# Improving a Nanobody Against a DUF3805 Domain, Step by Step

The target is a DUF3805 domain-containing protein from an Acidobacteriota bacterium.

Target sequence: MPVLTDPMGWFTVEVPDGWNRHTEDCVTTLRSPRGIGLLYLSAARHSRGRQDSFGGADFLSRFLRSLGLEVEESEIALTPGLGCRIYTYARRTESAHWTFWSVTDDETALLMSYACSLAELGRESEEVEGIVRSARLYHSAPLH

Starting binder, a nanobody, with both chains numbered sequentially: EVQLVESGGGLVQAGGSLRLSCVASGISISGSPNAWYRQPPGNERDWVATIFSALIIEADSVKGRFTVSRDNAKNTLYLQMNSLEPEDTATYYCWDLYHDIWGQGTLVTVSS

Here is the predicted structure of the unmutated complex.
């Protein structure tokens, strides 16, 4: 399973063989060779000391509301990750199914979004969930 | 040091256009979701539009009239407002999710 490393070294994920990646402006896009959906990855880290702004369902809910979505925190699921917490929210729109994740360990947040057409729902969910569950977050590393 | 600063507000006739700018300093807005919000006089702050990488979403009330964009090299967020209506009168704020920081706001007044 190939490992994708964030250019800034803040996270890694395991990506199935043959998936295409493109990184532009600190956002990485992943797409399977089947061309079904798009998975977006972007990370943030507190560089000026600790803040609880990445904490819990609140961080993900603020992002979702900035997309015009009405979200109750009770609709956000929490599962354990690899030394981190994974928050999940899924929403069906008129044309697409979206799943959103925030993966966090208090200092780093990895924000992931997956979208596919309603007709393709479920076709690659195991692979996408595998990518999400493989996420590892890294604290500030010493300078190179 | 770390701040977002909006500019470009002012008085405009209904049907007119304005372009707002939001310049970030002390942080990079690249890679972060960024949004415009507005607060009409005497009302709560309402979401207007968001940009996150290639994803652009506008509130229904401004769809087709307002366009959000970002220039990462200039660390600047923009809001192009066309076909302005008196109901668009508000203080406009920019916001960066990853740093949870707001600008001071710029006032837009649309006269009939």
């Amino acid at each position: 399973m190939p490992v994708l490393t964030d250019p800034m070294g803040w996270f890694t994920v395991e990506v199935p063989d043959g998936w295409n990646r493109h990184t532009e402006d600190c956002v990485t896009t992943l797409r399977s060779p089947r061309g079904i959906g798009l998975l977006y990855l972007s990370a943030a880290r507190h560089s000026r000391g600790r803040q609880d702004s990445f904490g819990g369902a609140d961080f993900l809910s603020r992002f979702l509301r900035s997309l015009g979505l009405e979200v109750e925190e009770s609709e956000i699921a929490l599962t354990p990750g690899l030394g981190c917490r994974i928050y999940t929210y899924a929403r069906r729109t008129e044309s697409a199914h979206w799943t959103f994740w925030s993966v966090t360990d208090d200092e780093t947040a990895l924000l992931m979004s997956y979208a596919c057409s309603l007709a393709e729902l479920g076709r690659e969910s195991e692979e996408v969930e595998g990518i999400v569950r493989s996420a590892r977050l890294y604290h500030s590393a010493p300078l190179h | 040091e770390v701040q977002l600063v909006e500019s470009g507000g002012g008085l405009v006739q209904a049907g007119g256009s304005l372009r707002l700018s939001c310049v970030a300093s002390g942080i990079s807005i690249s890679g972060s979701p960024n949004a415009w919000y507005r607060q009409p006089p005497g009302n709560e702050r309402d979401w207007v539009a968001t940009i996150f990488s290639a994803l652009i979403i506008e509130a229904d009330s401004v769809k087709g009239r307002f366009t959000v964009s970002r220039d990462n090299a200039k660390n600047t967020l923009y809001l192009q407002m066309n076909s302005l209506e008196p109901e668009d009168t508000a203080t406009y704020y920019c916001w960066d999710l990853y740093h949870d920081i707001w600008g001071q706001g710029t006032l837009v007044t649309v006269s009939s």

The structures and outcomes here are computed, not measured: the effect of each sequence change is inferred from how favorably a structure prediction model judges the interface.

## Step 1: F52Y, S53E, L55A

The F52Y, S53E, L55A variant is predicted to bind the target less tightly than the parent, which here is the starting design. All three residues sit in CDR2. F52 lies against target V27, S42, F63 and L111; Y52 keeps only F63, adding L67 and a hydrogen bond to S113. E53 holds V27 and reaches Y40, but A55 loses L55's contact with W98. The shorter alanine probably gives up useful greasy surface, though the three effects can't be separated. The parent stays.

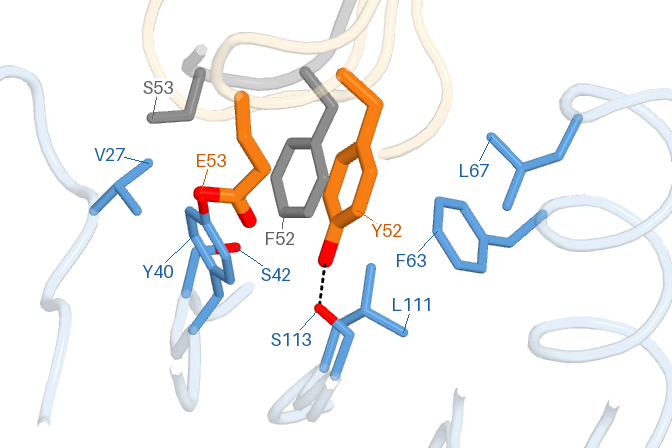
Binder substitutions F52Y and S53E near target V27, F63, L67 and S113, with the old side chains gray, the new ones orange and the target blue. These views use one predicted model apiece and draw its polar contacts as dashes; the text follows the consensus of the predictions, so the two can differ.

## Step 2: T50A, L55F, Y98N

Once T50A, L55F and Y98N are made, the binder is expected to grip the target far more loosely than the parent does. In the parent, CDR2's T50 hydrogen-bonds to the backbone of target S66, L55 touches W98, and CDR3's Y98 bonds to S42 while covering A43, A44 and F59. None of the replacements has a reliably modelled position. Small, polar asparagine is probably a poor substitute for an aromatic ring on that greasy patch, but the blame could be shared. The parent is unchanged.

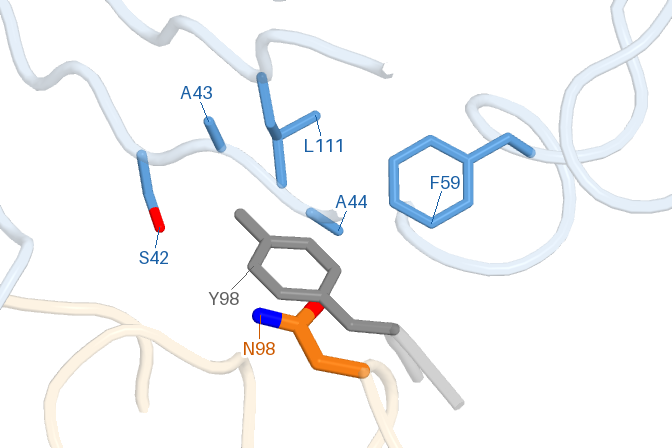
Binder substitution Y98N near target S42, A43, A44, F59 and L111.

## Step 3: L97D

The interface with the target after L97D is, by prediction, much less stable. L97, in CDR3, nestles among F59, R62 and F63 on a target helix. D97 forms a salt bridge with R62 but loses both phenylalanines, and binder D100 loses its own salt bridge with that same arginine. The likely problem is a charge replacing a greasy side chain, with no net gain in ion pairing. As the only substitution here, L97D accounts for the drop. The parent stays.

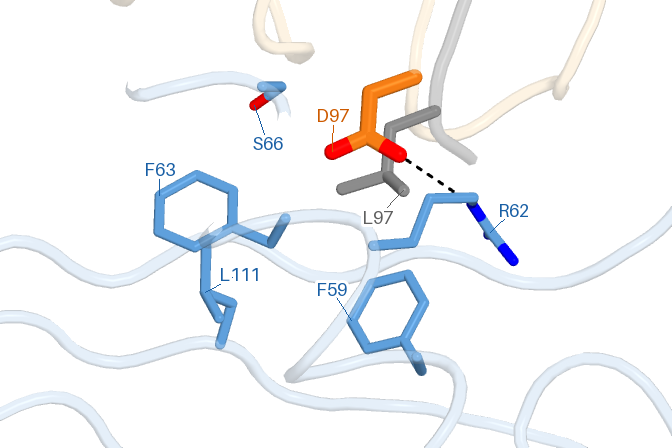
Binder substitution L97D near target F59, R62 and F63.

## Step 4: S30H, S53A, Y98F

The short version for S30H, S53A and Y98F: likely better binding. In CDR1, S30 gives up a hydrogen bond to the backbone of D25, and H30 rests against that residue instead. In CDR2, A53 keeps V27 and adds Y40. In CDR3, F98 loses Y98's hydrogen bond to S42 but still touches S42, A43, A44 and F59, and gains L111. An all-hydrophobic ring plausibly suits this mostly greasy patch, although no single substitution can claim the gain. All three carry forward into the new parent.

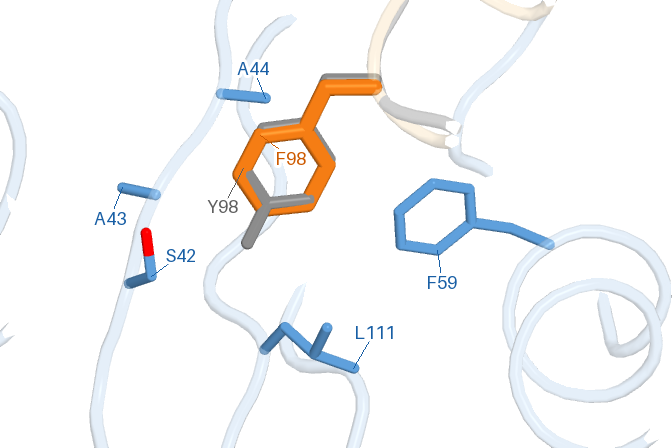
Binder substitution Y98F near target S42, A43, A44, F59 and L111.

## Step 5: W95F

Predicted affinity for the target after W95F: greatly reduced. W95, in CDR3, lies against S66 on a target helix. F95 makes no lasting contact with the target, and the whole binder shifts in the model. Both side chains are aromatic, so the smaller size of phenylalanine is the likelier problem. The parent keeps W95.

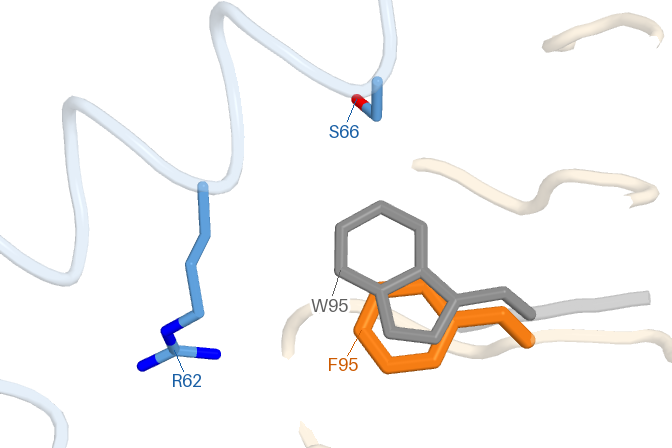
Binder substitution W95F near target R62 and S66.

## Step 6: A54H, L97H, D100Q

Model output for A54H, L97H and D100Q: strongly impaired binding to the target. H54, in CDR2, gains solid contact with Y40, which A54 only grazes. In CDR3, H97 still touches F59, R62 and F63 and adds a hydrogen bond to the backbone of F59. Q100 hydrogen-bonds to R62 and removes a negative charge that sat near target D52, while W95 loses S66. The contact list looks respectable, so it doesn't explain the size of the drop; polar histidine among phenylalanines is one possible cause. None of the three is kept.

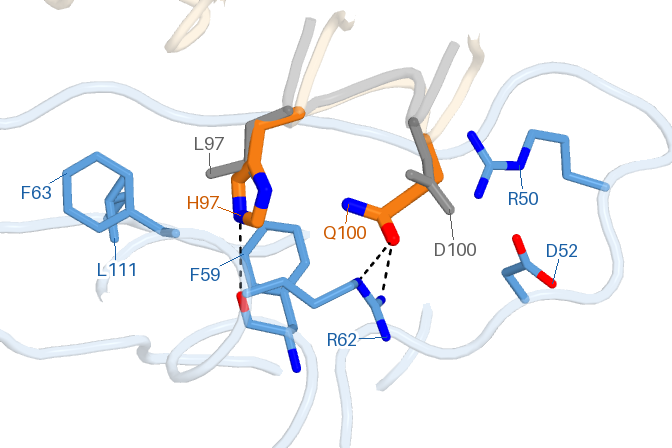
Binder substitutions L97H and D100Q near target D52, F59, R62 and F63.

## Step 7: A54G

The A54G variant is predicted to bind the target about as well as the parent. This CDR2 residue makes only glancing contact with target Y40, and that is equally true of alanine and glycine. Removing one small methyl group probably costs little where so little is touching. With no gain to bank, the parent keeps A54.

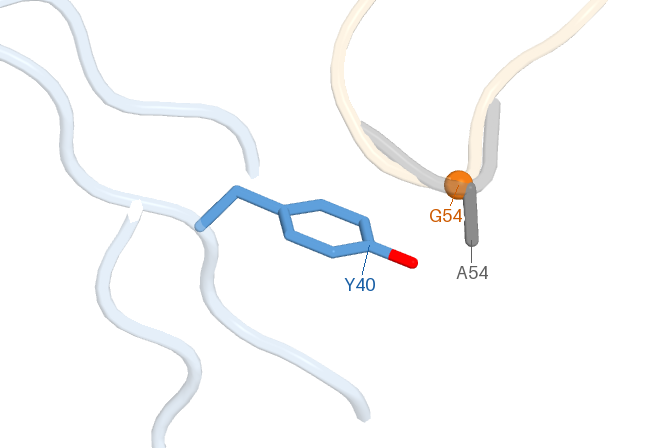
Binder substitution A54G near target Y40.

## Step 8: I57V

Once I57V is made, the binder is expected to grip the target more tightly than the parent does. Residue 57 is at the far end of CDR2, against L67 on a target helix, and both side chains make that same contact. Valine is slightly smaller and still greasy, so it remains compatible with leucine, but the contacts don't show why it should be better. The gain belongs to this substitution alone, and V57 joins the parent.

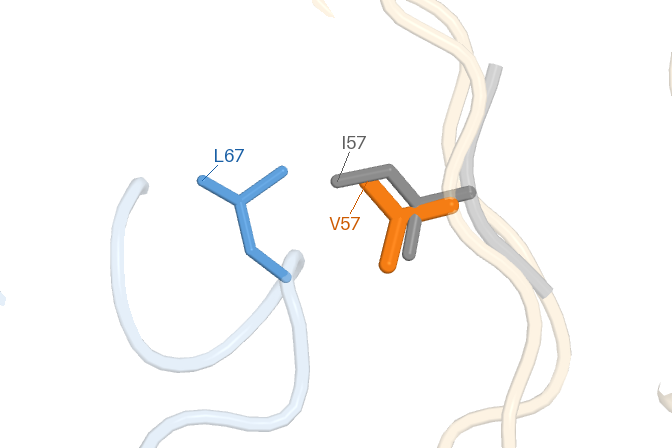
Binder substitution I57V near target L67.

## Step 9: A53M, A54V, L55K

The interface with the target after A53M, A54V and L55K is predicted to be less stable. In CDR2, M53 keeps A53's contacts with V27 and Y40, and V54 meets Y40 more fully. K55 keeps W98 but loses L67. Nearby, F52 loses S42 and L111 while gaining L67, and L97 loses R62. A charged lysine is probably a weaker partner than leucine for this greasy surface, but the bulkier neighbors may contribute too. The parent stays.

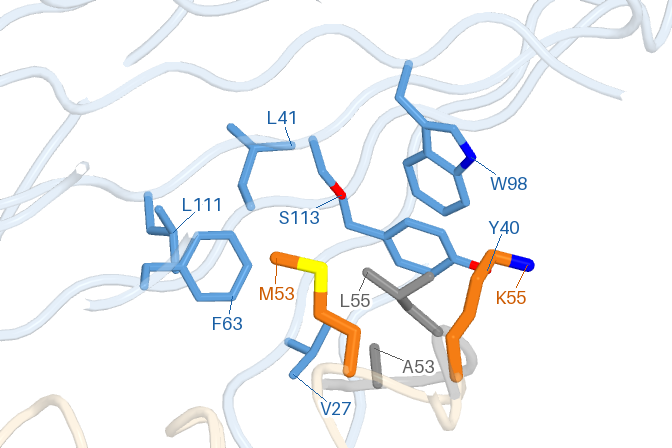
Binder substitutions A53M and L55K near target V27, Y40, W98 and L111.

## Step 10: P33A, F98I

The short version for P33A and F98I: likely much worse binding. P33, in CDR1, touches F63 and L111; A33 keeps only F63. In CDR3, F98 spans S42, A43, A44, F59 and L111, whereas I98 meets just A44 and F54. Contacts from T50 to L67, A53 to Y40 and L55 to W98 also disappear. Isoleucine is greasy but lacks a flat ring, which may be why it covers less, though P33A shares the result. Neither is carried forward.

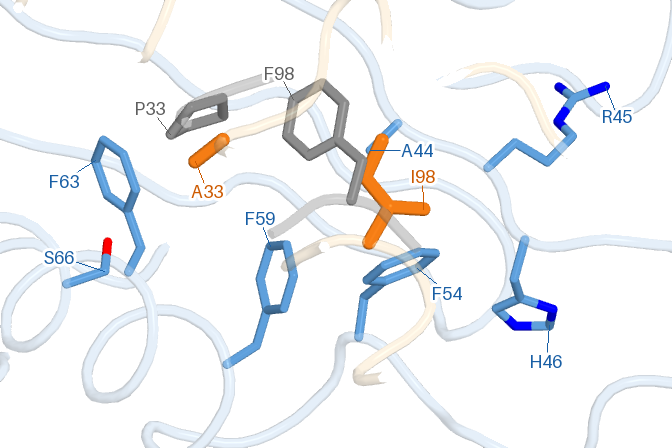
Binder substitutions P33A and F98I near target A44, F54, F59 and F63.

## Step 11: F52W, A54G

Predicted affinity for the target after F52W and A54G: improved. In CDR2, F52 touches S42, F63 and L111. W52 keeps F63 and L111, adds Y40, M112 and S113, and exchanges its contact with S42 for a hydrogen bond. G54 still only grazes Y40. Tryptophan's larger ring probably covers more of the target's strands. Because A54G alone made little difference in an earlier parent, F52W is the likelier source of the gain, but this pairing doesn't prove it. Both enter the parent.

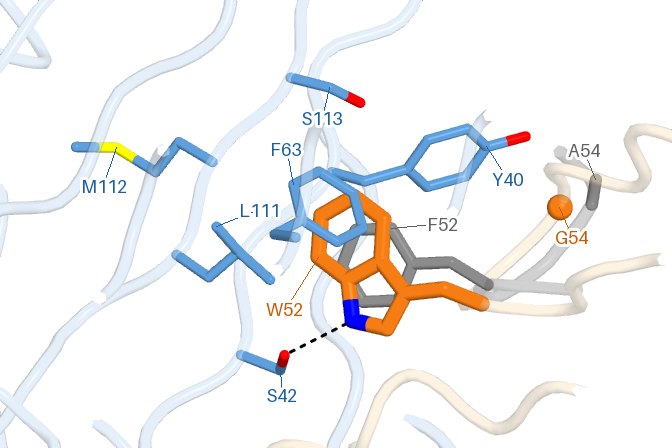
Binder substitutions F52W and A54G near target Y40, S42, F63, L111, M112 and S113.

## Step 12: L55P, F98G, D100E

Model output for L55P, F98G and D100E: strongly impaired binding to the target. P55, in CDR2, keeps W98 and adds Y40. In CDR3, E100 preserves the salt bridge with R62, but G98 leaves only faint contact with A44, H46 and F54. The binder shifts, and W52 trades Y40, L111 and its hydrogen bond to S42 for L67, W98 and F100. Glycine has no side chain to fill the patch F98 covered, a plausible main cause, though not an isolated one. The parent stays.

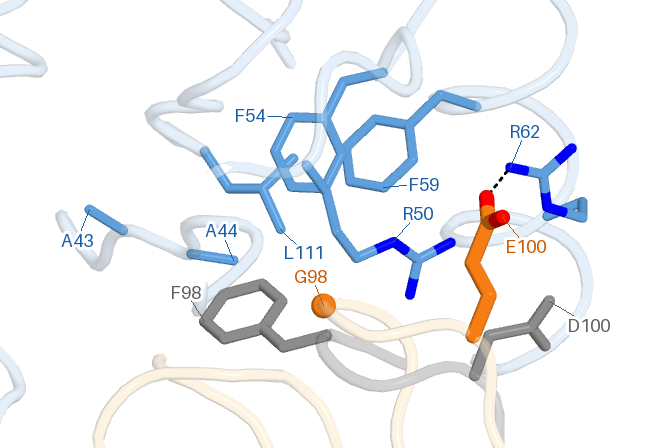
Binder substitutions F98G and D100E near target A44, F54, F59 and R62.

## Step 13: F98P

The F98P variant is predicted to bind the target far less tightly than the parent. F98 covers S42, A43, A44, F59 and L111, while P98 cannot be placed reliably in the model. Proline is greasy but small, rigid and not aromatic, so it probably can't replace the phenyl ring. Here nothing else changes, so the loss belongs to this CDR3 substitution. F98 remains in the parent.

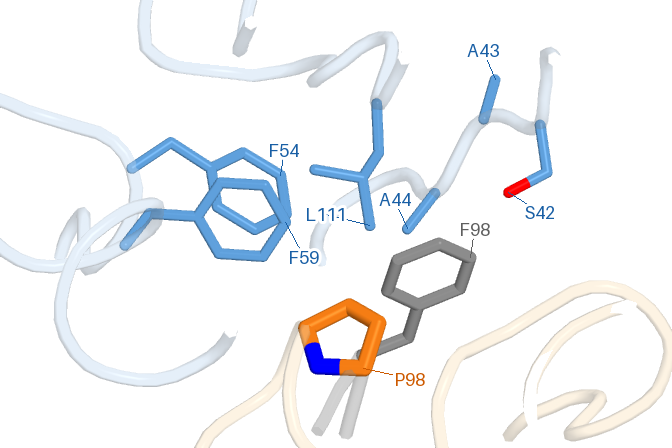
Binder substitution F98P near target S42, A43, A44, F59 and L111.

## Step 14: W95R, F98W

Once W95R and F98W are made, the binder is expected to grip the target about as tightly as the parent does. Both are in CDR3. R95 leaves S66 for R62, an uncomfortable neighbor of like charge. W98 keeps A44, F59 and L111, adds F54 and A109, and its backbone hydrogen-bonds to R62. The large aromatic ring may offset a cost at position 95, but the pair can't settle that. Neither is adopted.

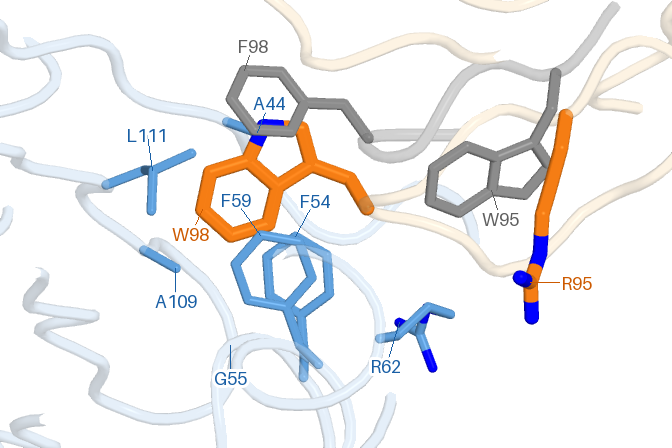
Binder substitutions W95R and F98W near target A44, F54, F59, R62, A109 and L111.

## Step 15: G54L, L97F, F98Y

The interface with the target after G54L, L97F and F98Y is predicted to be less stable. L54, in CDR2, meets Y40 more fully. In CDR3, F97 keeps F59, R62 and F63, while Y98 gains hydrogen bonds to S42 and keeps A43, A44, F59 and L111. Since contacts are mostly kept or added, they don't explain the loss; bulk at 54 or 97 is one possibility. The parent is unchanged.

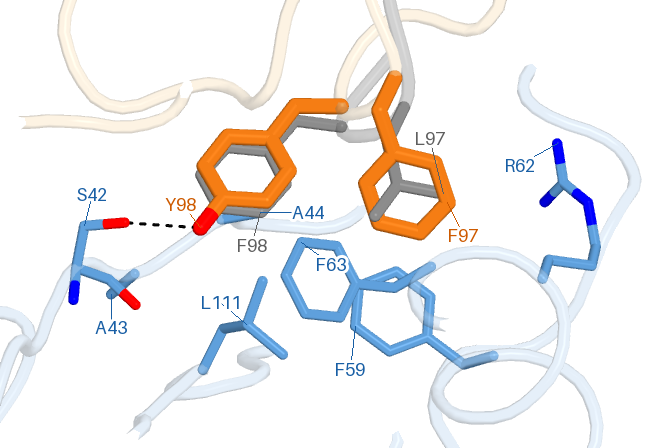
Binder substitutions L97F and F98Y near target S42, A43, A44, F59, R62 and F63.

## Step 16: L55V, F98L, I101Q

The short version for L55V, F98L and I101Q: likely much worse binding. The parent's L55 touches W98 and F98 covers the S42, A43, A44, F59 and L111 patch, while I101, also in CDR3, has no lasting target contact. None of the new side chains is placed reliably. Leucine is greasy but has no aromatic ring, which probably hurts at 98, yet the other two substitutions may matter as well. All are set aside.

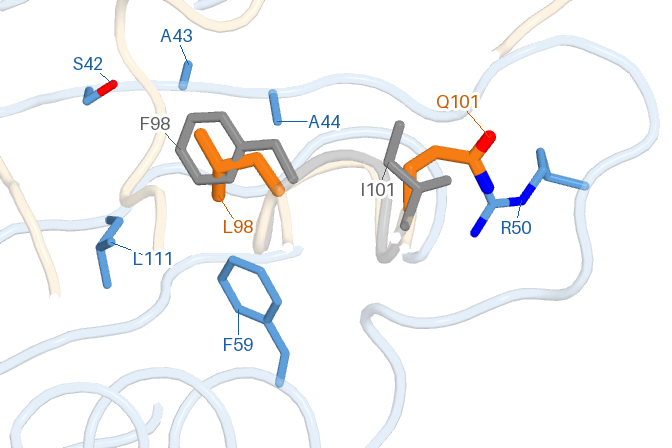
Binder substitutions F98L and I101Q near target S42, A43, A44, F59 and L111.

## Step 17: L55Y, L97V, F98W

Predicted affinity for the target after L55Y, L97V and F98W: greatly reduced. Y55 keeps W98 and adds Y40 and S113, including a hydrogen bond to S113. V97 holds R62 but loses F59 and F63, and W98 keeps S42, A43, A44 and F59 but loses L111. Shorter valine probably fails to fill leucine's place between the phenylalanines, though it isn't tested alone. The parent stays.

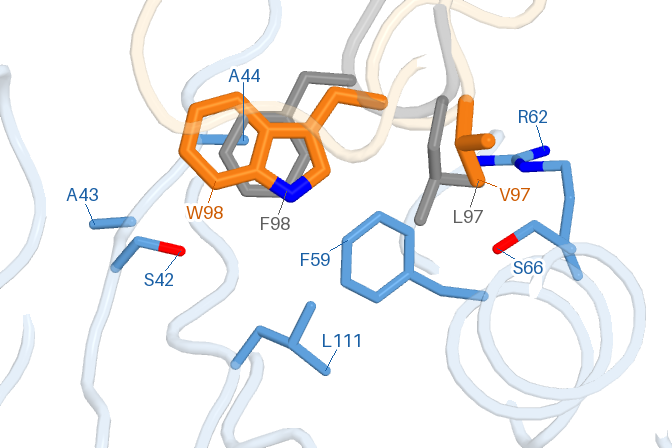
Binder substitutions L97V and F98W near target A43, A44, F59, R62 and L111.

## Step 18: H30V, G31V

Model output for H30V and G31V: impaired binding to the target. In CDR1, H30 touches C26, whereas V30 touches D25. V31 retains the backbone hydrogen bond to S42 and adds C26. Elsewhere A53 loses V27 and L55 gains L67. These modest trades don't clearly explain the decline, although greasy valine is a doubtful match for acidic D25. Neither substitution is kept.

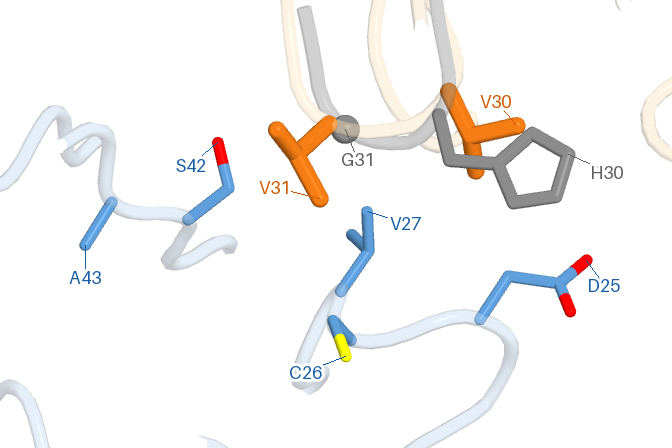
Binder substitutions H30V and G31V near target D25, C26, V27 and S42.

## The resulting design

The best design is therefore the parent from step 11, carrying S30H, F52W, S53A, A54G, I57V and Y98F. It is predicted to bind far better than the start.

Final binder sequence: EVQLVESGGGLVQAGGSLRLSCVASGISIHGSPNAWYRQPPGNERDWVATIWAGLIVEADSVKGRFTVSRDNAKNTLYLQMNSLEPEDTATYYCWDLFHDIWGQGTLVTVSS

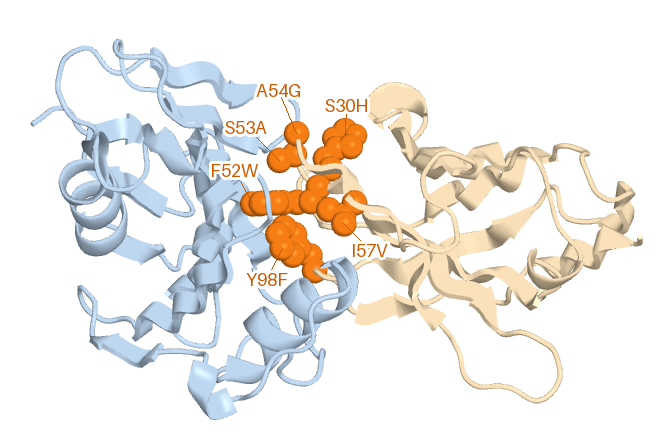
The whole final complex, with the target pale blue, the binder pale orange and the changed side chains as orange spheres.

## What this target wants from a binder

The predictions favor a broad, greasy, aromatic surface with a few well-placed polar contacts. Position 98 carries much of it: over target A43, A44, F59 and L111, phenylalanine does best. Tryptophan is tolerated in one combination, while proline clearly fails, and asparagine, glycine, isoleucine and leucine appear only in much weaker variants.

Position 97 favors leucine between F59 and F63. Aspartate there is clearly harmful; histidine, valine and phenylalanine also lose, but in company. At 52, tryptophan looks best for spanning the strands, and at 57 valine is favored over isoleucine.

Position 54 has little to gain from bulk, and small residues suffice. Leucine at 55 and proline at 33 are worth keeping, since every variant that replaces them does worse, though never in isolation. The same caution applies to T50 and to D100, whose negative charge pairs with R62. W95 should not become phenylalanine, yet arginine alongside F98W is tolerated, so tryptophan isn't strictly required.

Above all, the predictions advise against putting charge or small side chains where the target offers phenylalanines, and against judging a substitution by its number of contacts alone.